# Substitutions in an antibody Fv directed at Cmr5

The target was the CRISPR type III-B/RAMP module-associated protein Cmr5 from Chloroflexota.

Target sequence: MKTIEQELAKQVYDRVETFAEAHPVKDCPERKKYGGLAHKLPILVRTAGLAEALAFAQSRKKDEHRDKMLDDLAQALGKTDRNALADASRRAGLQEYVRLTRRTMLALKWFKRFAQSVLEVEATDEGDERGGS

Starting Fv, numbered sequentially along each chain: VH: QVQLVQSGAEVKKPGSSVKVSCKAFGGTFSNRRLSWVRQAPGQGLEWMGRISPRFGFTNYAQKFQGRVTLIADKSTNTAYMELSSLRSEDTAVYYCAGPLSSYSPTADAIWGQGTMVTVSS VL: DIQMTQSPSSLSASVGDRVTITCRASQGVSKGAAWYQQKPEKAPKSLIYAASYLWSGVPSRFSGSGSGTDFTLTISSLQPEDFATYYCQQRFAPNNTFGGGTKVEIK

A model of the two together, with the target as the first chain:
Amino acid sequence: MKTIEQELAKQVYDRVETFAEAHPVKDCPERKKYGGLAHKLPILVRTAGLAEALAFAQSRKKDEHRDKMLDDLAQALGKTDRNALADASRRAGLQEYVRLTRRTMLALKWFKRFAQSVLEVEATDEGDERGGS
Amino acid sequence: QVQLVQSGAEVKKPGSSVKVSCKAFGGTFSNRRLSWVRQAPGQGLEWMGRISPRFGFTNYAQKFQGRVTLIADKSTNTAYMELSSLRSEDTAVYYCAGPLSSYSPTADAIWGQGTMVTVSS
Amino acid sequence: DIQMTQSPSSLSASVGDRVTITCRASQGVSKGAAWYQQKPEKAPKSLIYAASYLWSGVPSRFSGSGSGTDFTLTISSLQPEDFATYYCQQRFAPNNTFGGGTKVEIK
Repeated sequence: MKTIEQELAKQVYDRVETFAEAHPVKDCPERKKYGGLAHKLPILVRTAGLAEALAFAQSRKKDEHRDKMLDDLAQALGKTDRNALADASRRAGLQEYVRLTRRTMLALKWFKRFAQSVLEVEATDEGDERGGS
Repeated sequence: QVQLVQSGAEVKKPGSSVKVSCKAFGGTFSNRRLSWVRQAPGQGLEWMGRISPRFGFTNYAQKFQGRVTLIADKSTNTAYMELSSLRSEDTAVYYCAGPLSSYSPTADAIWGQGTMVTVSS
Repeated sequence: DIQMTQSPSSLSASVGDRVTITCRASQGVSKGAAWYQQKPEKAPKSLIYAASYLWSGVPSRFSGSGSGTDFTLTISSLQPEDFATYYCQQRFAPNNTFGGGTKVEIK
């Protein structure tokens, strides 16, 4: 029987590898957008809370690759898409909100790790802050 | 370039199991995805599953869930596909496929030569 | 399961023709599409990954395009060695899926 963390690692790994396969060029804008959000989103959740972090990530300039990262996160957490995850975060009672936040942070730990090891995107790479590609 | 070499043809009876091997030469892909695909005579390609040896993750097509087991042996650079409870409909050529190298895209770039498995009573 | 609907199922063409084969996914697969060529009695040969990237050694007359649900393989000038069956595949979902194939025959 696998732990929750082990299962999340599998779900996240499969999705990050699938993204890498679809965007195979090292240092391409697509990887930087996806991977950049993977590096930044844990910081946003920690400082602003889950609901606000998800709202902020979706309010930025629309980018299909950042949206794909958010959809991948949602699906790893058992939600249909990024909108369903954001809706869940806004409507959850206290116990559910805490649980969802903890699971999201566990999933984001794996997204960050695989953004670095699979996509080869470092925390200092510009994806969505200044380069705007 | 990596080459994938599969085990030889097999004739099996219904109800038995088959284990097809796929060995990589000219490089290693021990932490990369490897796919198994079959093709019944006169039919199209059918995806069976994928193994990602780095974490030991497997994904199986729903049709084969419960009958197929994918194994990777990193020490011998060899993958195996085991299919149980064989039926005549499982008569097909079985292929393994994988990436060119540890550093190439994970998409299936190279294919084994195929292993004919015939299931007959 | 994501269905890949490939069309046409067969076509006849002459050497030098421009050939276009299409694939439609039942739901979005981003750029997670691949194309394969297969000749009788042979293993498939990988042509294109990530919708539009050619594998090393694949002639430049082959090209792929598309994203989301609609994908196209184009052969700009058909050569005698291109008569084969072509398959698309989505590699986006955990459960990969092939199209039904397109047989390209000499006219």

All structures and binding effects were computed rather than measured.

## 1. Heavy 57 and light 91

Changing F to R at heavy position 57 and R to L at light position 91 made predicted affinity far lower. Heavy F57, in CDR-H2, had rested against target A9, K10 and Y13, and light R91, in CDR-L3, had formed a salt bridge with target E21. The variant could not be placed reliably, but losing either the ring or the charge could have hurt.

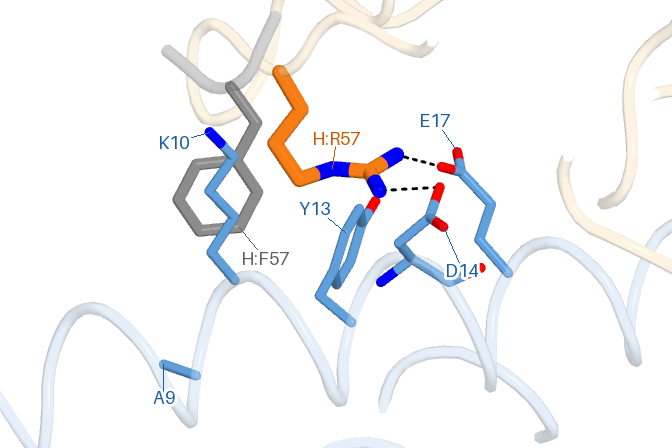
Heavy F to R at position 57 near target K10 and Y13, with the old side chain gray, the new one orange and target residues blue. These views use one predicted model apiece and draw its polar contacts as dashes; only those that persist from model to model count as bonds in the text.

## 2. Light 50 and 92

With A to V at light position 50 and F to S at light position 92, the design ranked worse. Light A50 had lain against target A22 and P24, and light F92 against target K68. The new pose was uncertain, leaving crowding by valine and loss of the ring as untested explanations.

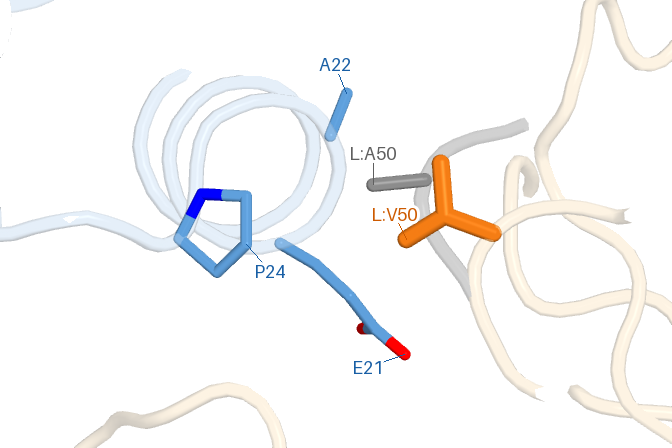
Light A to V at position 50 near target A22 and P24.

## 3. Light 32 and 49

Substituting G to R at light position 32 and Y to R at light position 49 gave a far poorer predicted binder. Light G32 had grazed target A22, while the framework residue light Y49 had covered target P24. No dependable pose emerged, though charged side chains may suit this nonpolar patch badly.

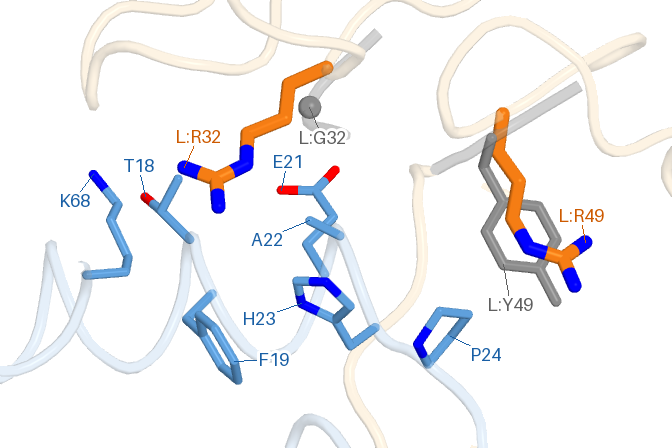
Light G to R at position 32 and Y to R at position 49 near target A22 and P24.

## 4. Light 31 and 32

Predicted affinity was higher after K to Y at light position 31 and G to Y at light position 32, and this variant became the current lead. Both CDR-L1 residues had only brushed target A22. In a shifted pose, light Y31 lay against target H23 and hydrogen-bonded to it, while light Y32 reached target T18, A22 and K68. The added surface probably outweighed light Y53 leaving target P24.

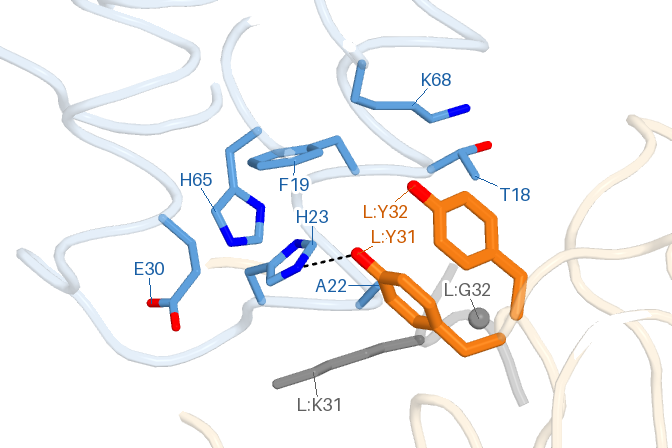
Light K to Y at position 31 and G to Y at position 32 near target T18, A22, H23 and K68.

## 5. Light 32 and 91

Y to I at light position 32, with R to K at light position 91, was expected to hurt. Of the tyrosine's partners, isoleucine retained only target A22. Lysine kept the positive charge but lost the salt bridge to target E21, perhaps lacking arginine's reach.

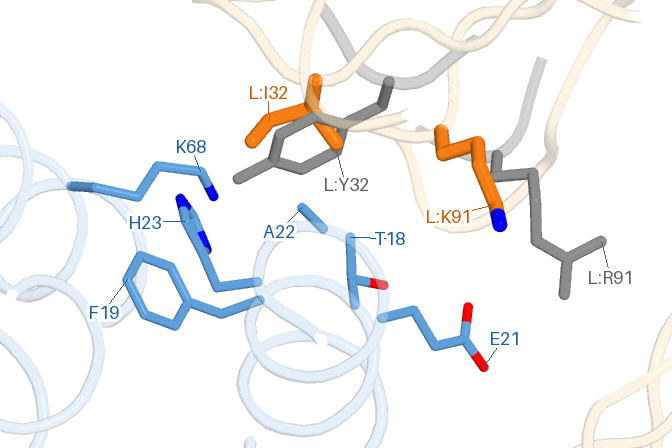
Light Y to I at position 32 and R to K at position 91 near target E21 and A22.

## 6. Heavy 55 and 104

The ranking was essentially unchanged by F to I at heavy position 55 and S to N at heavy position 104. Heavy I55 kept target Y13 but lost F114, suggesting that a smaller hydrophobic group could suffice. Heavy N104, like the serine, only skimmed target P24.

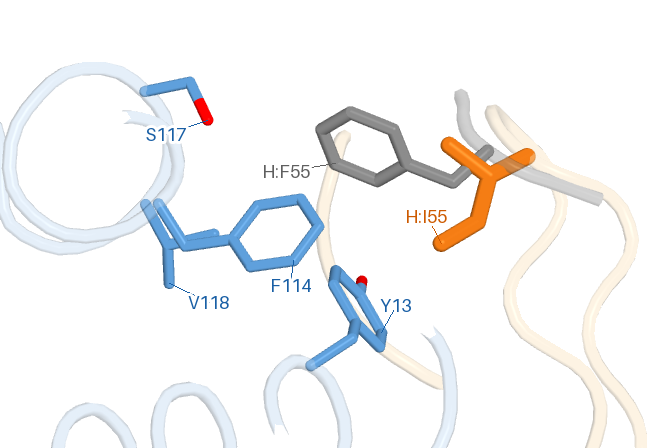
Heavy F to I at position 55 near target Y13 and F114.

## 7. Heavy 55 and light 49

F to Y at heavy position 55 and Y to F at light position 49 produced a better predicted binder, which became the current lead. Heavy Y55 preserved the contacts with target Y13 and F114 and added a hydrogen bond to S117. Light F49 still covered target A22 and P24. The new bond may have helped, but heavy R33 also gained a salt bridge to target D14, and neither substitution was tested alone.

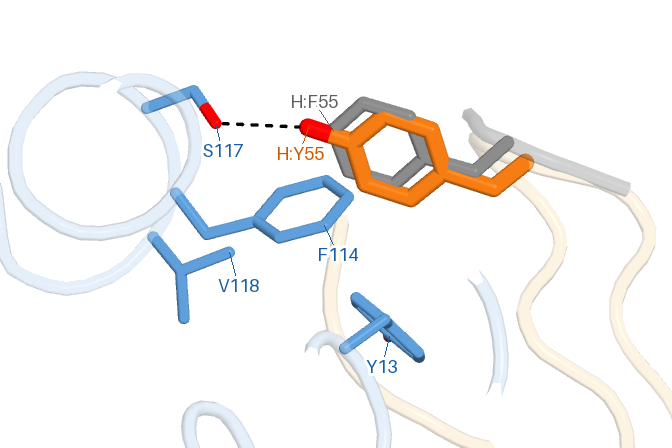
Heavy F to Y at position 55 near target Y13, F114 and S117.

## 8. Heavy 57 and light 91

The design ranked far worse with F to E at heavy position 57 and R to Y at light position 91. As in trial 1, the ring against target A9, K10 and Y13 and the charge facing target E21 were removed together. The pose was again unreliable, so their effects could not be separated.

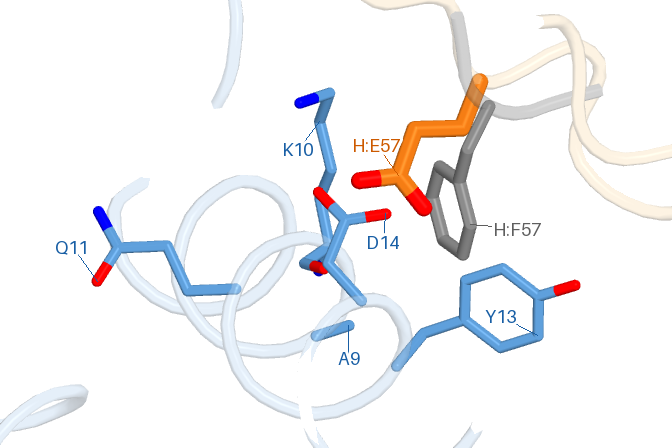
Heavy F to E at position 57 near target K10 and Y13, with the variant laid onto the earlier design's pose.

## 9. Heavy 32 and 33

R to K at heavy position 32 and R to L at heavy position 33 lowered predicted affinity sharply. In CDR-H1, heavy R32 had paired with target E17 and bonded to the V118 backbone, while heavy R33 had paired with target D14 and E21 and bonded to T18. The pose moved, lysine found no stable partner, and leucine merely lay against target E17. This acidic helix face appeared to favor arginine's long, charged hydrogen-bond donor.

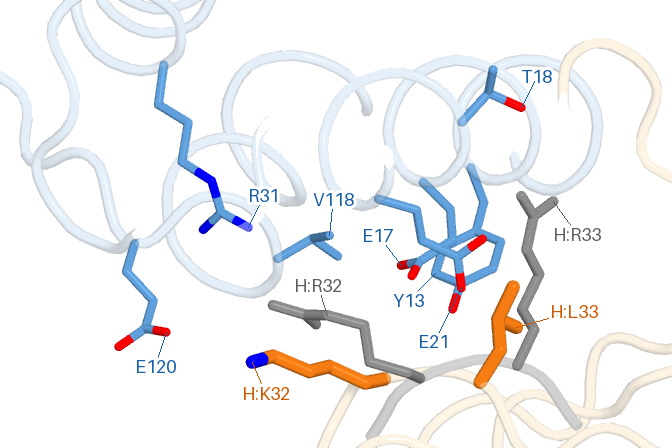
Heavy R to K at position 32 and R to L at position 33 near target E17 and E21.

## 10. Heavy 32 and light 32

A far poorer predicted binder resulted from R to L at heavy position 32 and Y to M at light position 32. Leucine made no lasting contact, forfeiting the salt bridge to target E17. Methionine kept target A22 but lost T18, F19 and K68. Salt bridges from heavy R33 and R50 to target D14 also disappeared.

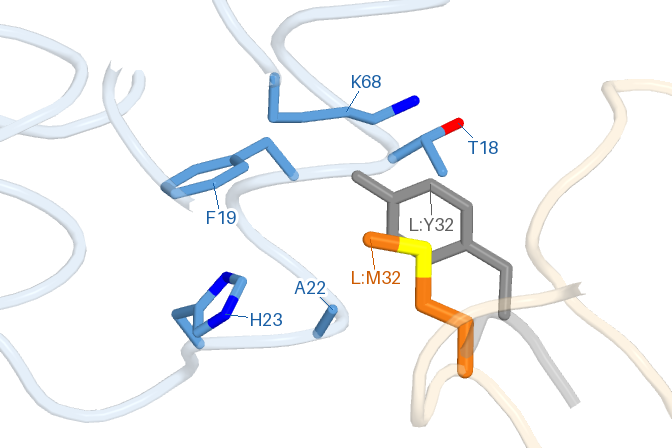
Light Y to M at position 32 near target T18, F19, A22 and K68.

## 11. Light 32 and 49

Y to P at light position 32 and F to Y at light position 49 ranked worse. Proline held none of the tyrosine's contacts, and neighboring light Y31 left target H23, possibly because the loop was distorted. Light Y49 stayed on target P24 but lost A22.

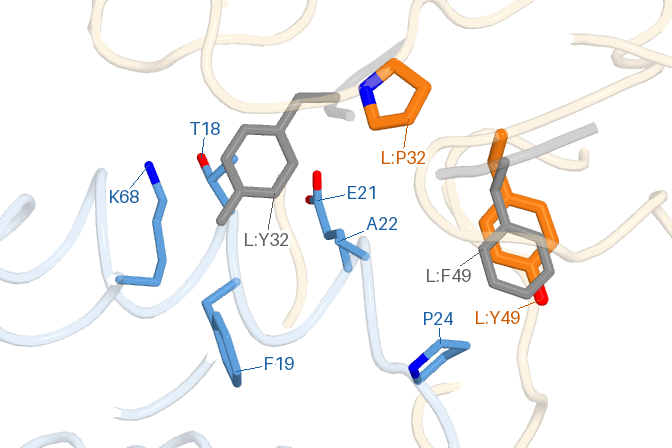
Light Y to P at position 32 and F to Y at position 49 near target A22 and P24.

## 12. Light 32 and 92

Y to N at light position 32 and F to Y at light position 92 were together expected to help, and the variant became the current lead. The pose shifted, and light N32 bonded to the target T18 backbone while retaining A22. Light F92 had only grazed target Q75, whereas light Y92 lay against target T18 and bonded to K68. These bonds and renewed contact with target P24 may have offset the loss of salt bridges to D14.

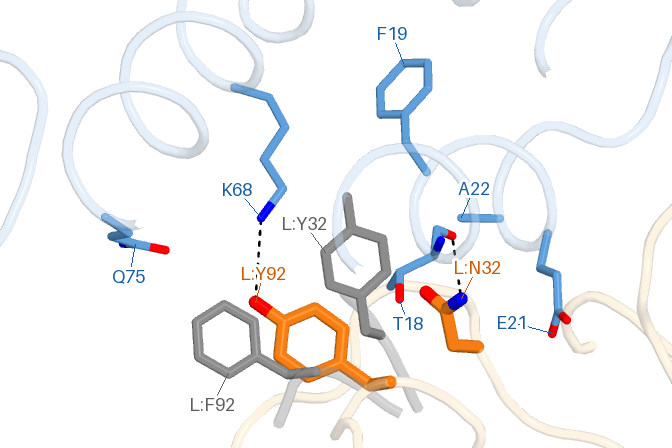
Light Y to N at position 32 and F to Y at position 92 near target T18, A22 and K68.

## 13. Heavy 52 and 103

Predicted affinity stayed about level with S to R at heavy position 52 and Y to V at heavy position 103, so neither was kept. Heavy R52 exchanged a hydrogen bond to target Y13 for salt bridges to D14 and E17, and heavy V103 settled against target E120. Heavy R32 lost its salt bridge to target E17, suggesting that the arginines competed for it.

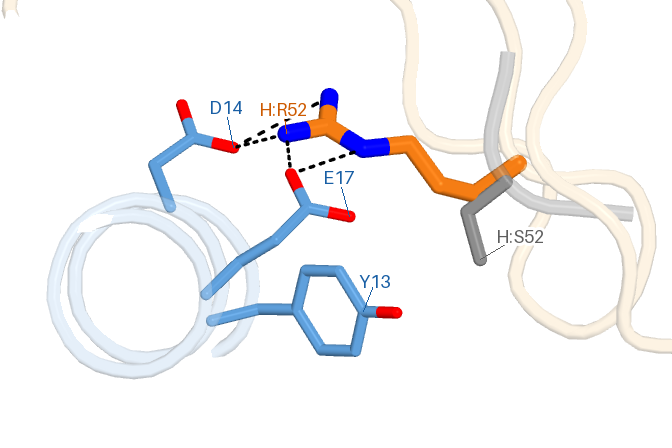
Heavy S to R at position 52 near target Y13, D14 and E17.

## 14. Heavy 33 and 106

R to S at heavy position 33 and T to R at heavy position 106 gave a poorer predicted binder. Both original residues had engaged target E21, through a salt bridge and a hydrogen bond respectively. In the altered pose, heavy S33 bonded to target Y13 and E17, while heavy R106 had no consistent partner. A new salt bridge from heavy R50 to target E21 apparently did not compensate.

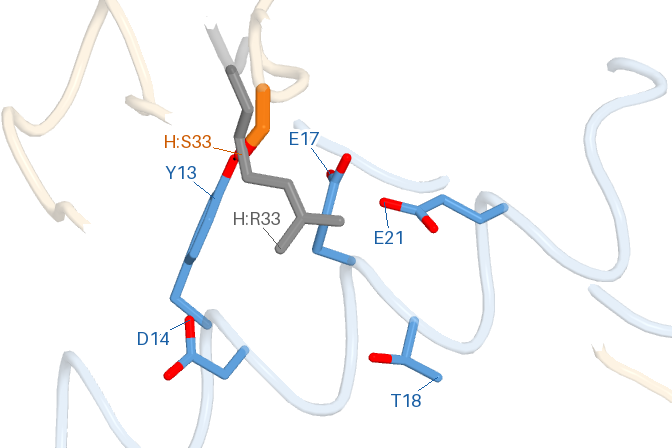
Heavy R to S at position 33 near target Y13, E17 and E21.

## 15. Light 49 and 91

Predicted affinity was much lower with F to Q at light position 49 and R to M at light position 91. The binder moved, and light Q49 kept target P24 and bonded to the E21 backbone. Light M91 touched target E21 and A22 but could not form the salt bridge, a plausible cost. Light N32 also lost its bond to target T18.

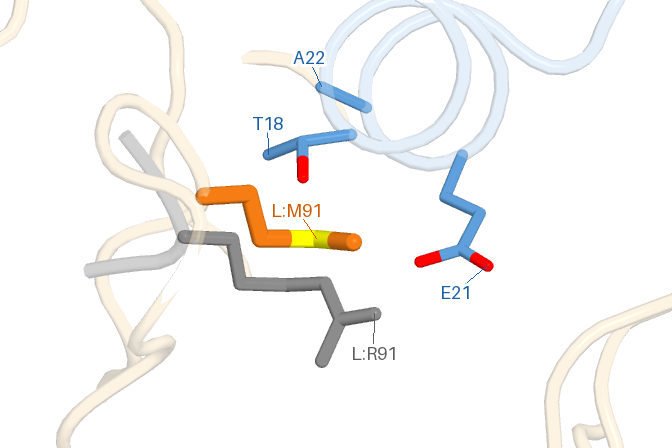
Light R to M at position 91 near target E21 and A22, with the old binder laid onto the new pose.

## 16. Heavy 55 and 59

Y to N at heavy position 55 and N to L at heavy position 59 ranked far worse. Heavy N55 left target Y13 and F114 for K10, and heavy L59 could not maintain the hydrogen bond to target D14. Since isoleucine had been tolerated at heavy 55, the loss of hydrophobic cover for target Y13 may have mattered.

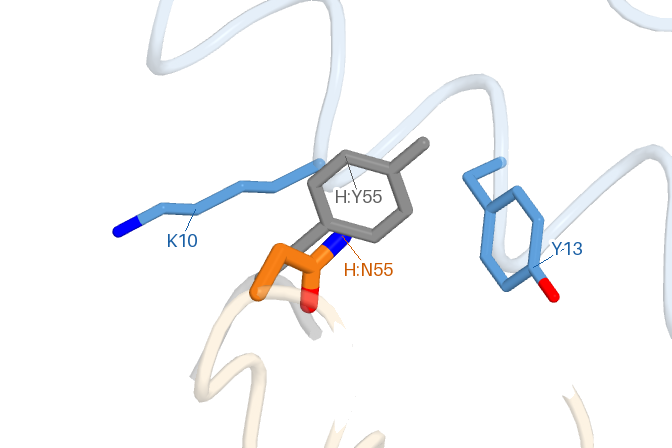
Heavy Y to N at position 55 near target K10 and Y13, with the old binder laid onto the new pose.

## 17. Heavy 59 and light 92

N to Y at heavy position 59 and Y to T at light position 92 left the ranking about the same and were not retained. Heavy Y59 gave up the hydrogen bond to target D14, but lay against K10 and D14 and bonded to the K10 backbone. Light T92 lost target K68 and scarcely reached T18. Gains and losses may have canceled.

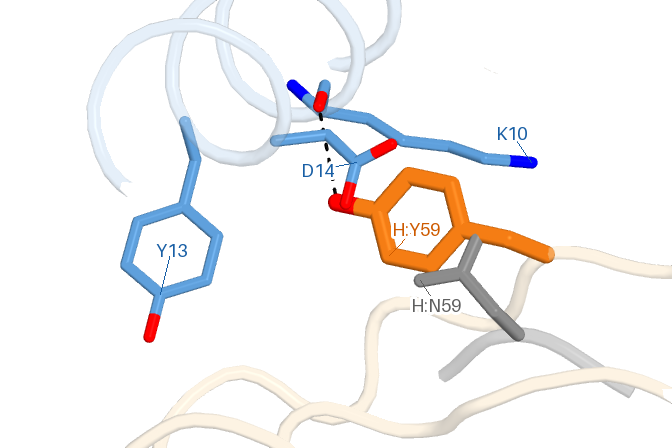
Heavy N to Y at position 59 near target K10 and D14.

## Final design and preferences of the target

The best design came from trial 12 and ranked far better than the start, with a confidently modelled interface. It carried F to Y at heavy position 55 and, in the light chain, K to Y at 31, G to N at 32, Y to F at 49 and F to Y at 92.

Final sequence: VH: QVQLVQSGAEVKKPGSSVKVSCKAFGGTFSNRRLSWVRQAPGQGLEWMGRISPRYGFTNYAQKFQGRVTLIADKSTNTAYMELSSLRSEDTAVYYCAGPLSSYSPTADAIWGQGTMVTVSS VL: DIQMTQSPSSLSASVGDRVTITCRASQGVSYNAAWYQQKPEKAPKSLIFAASYLWSGVPSRFSGSGSGTDFTLTISSLQPEDFATYYCQQRYAPNNTFGGGTKVEIK

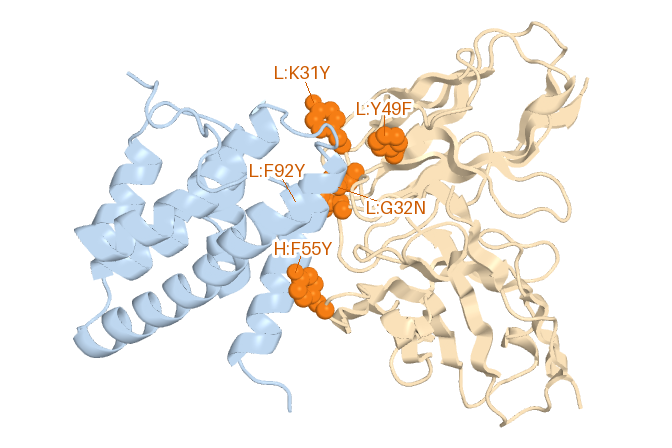
The whole final complex, with the target pale blue, the binder pale orange and side chains that differ from the start as orange spheres.

Because substitutions came in pairs, preferences at single positions remained inferences. The predictions favored arginine at heavy 32, heavy 33 and light 91, facing target E17 and E21, with heavy T106 also bonding to E21. They favored hydrophobic cover around target Y13, supplied by rings at heavy 55 and 57, and an aromatic residue at light 49 against target P24. Near target T18, A22 and K68, they favored tyrosine at light 31 and either tyrosine at light 32 or asparagine there combined with tyrosine at light 92.

The predictions argued against replacing those arginines, even with lysine, and against charge at heavy 57 or light 49, a small polar residue at heavy 55, and aliphatic residues or proline at light 32. An extra arginine facing the target's acidic helix brought no predicted gain.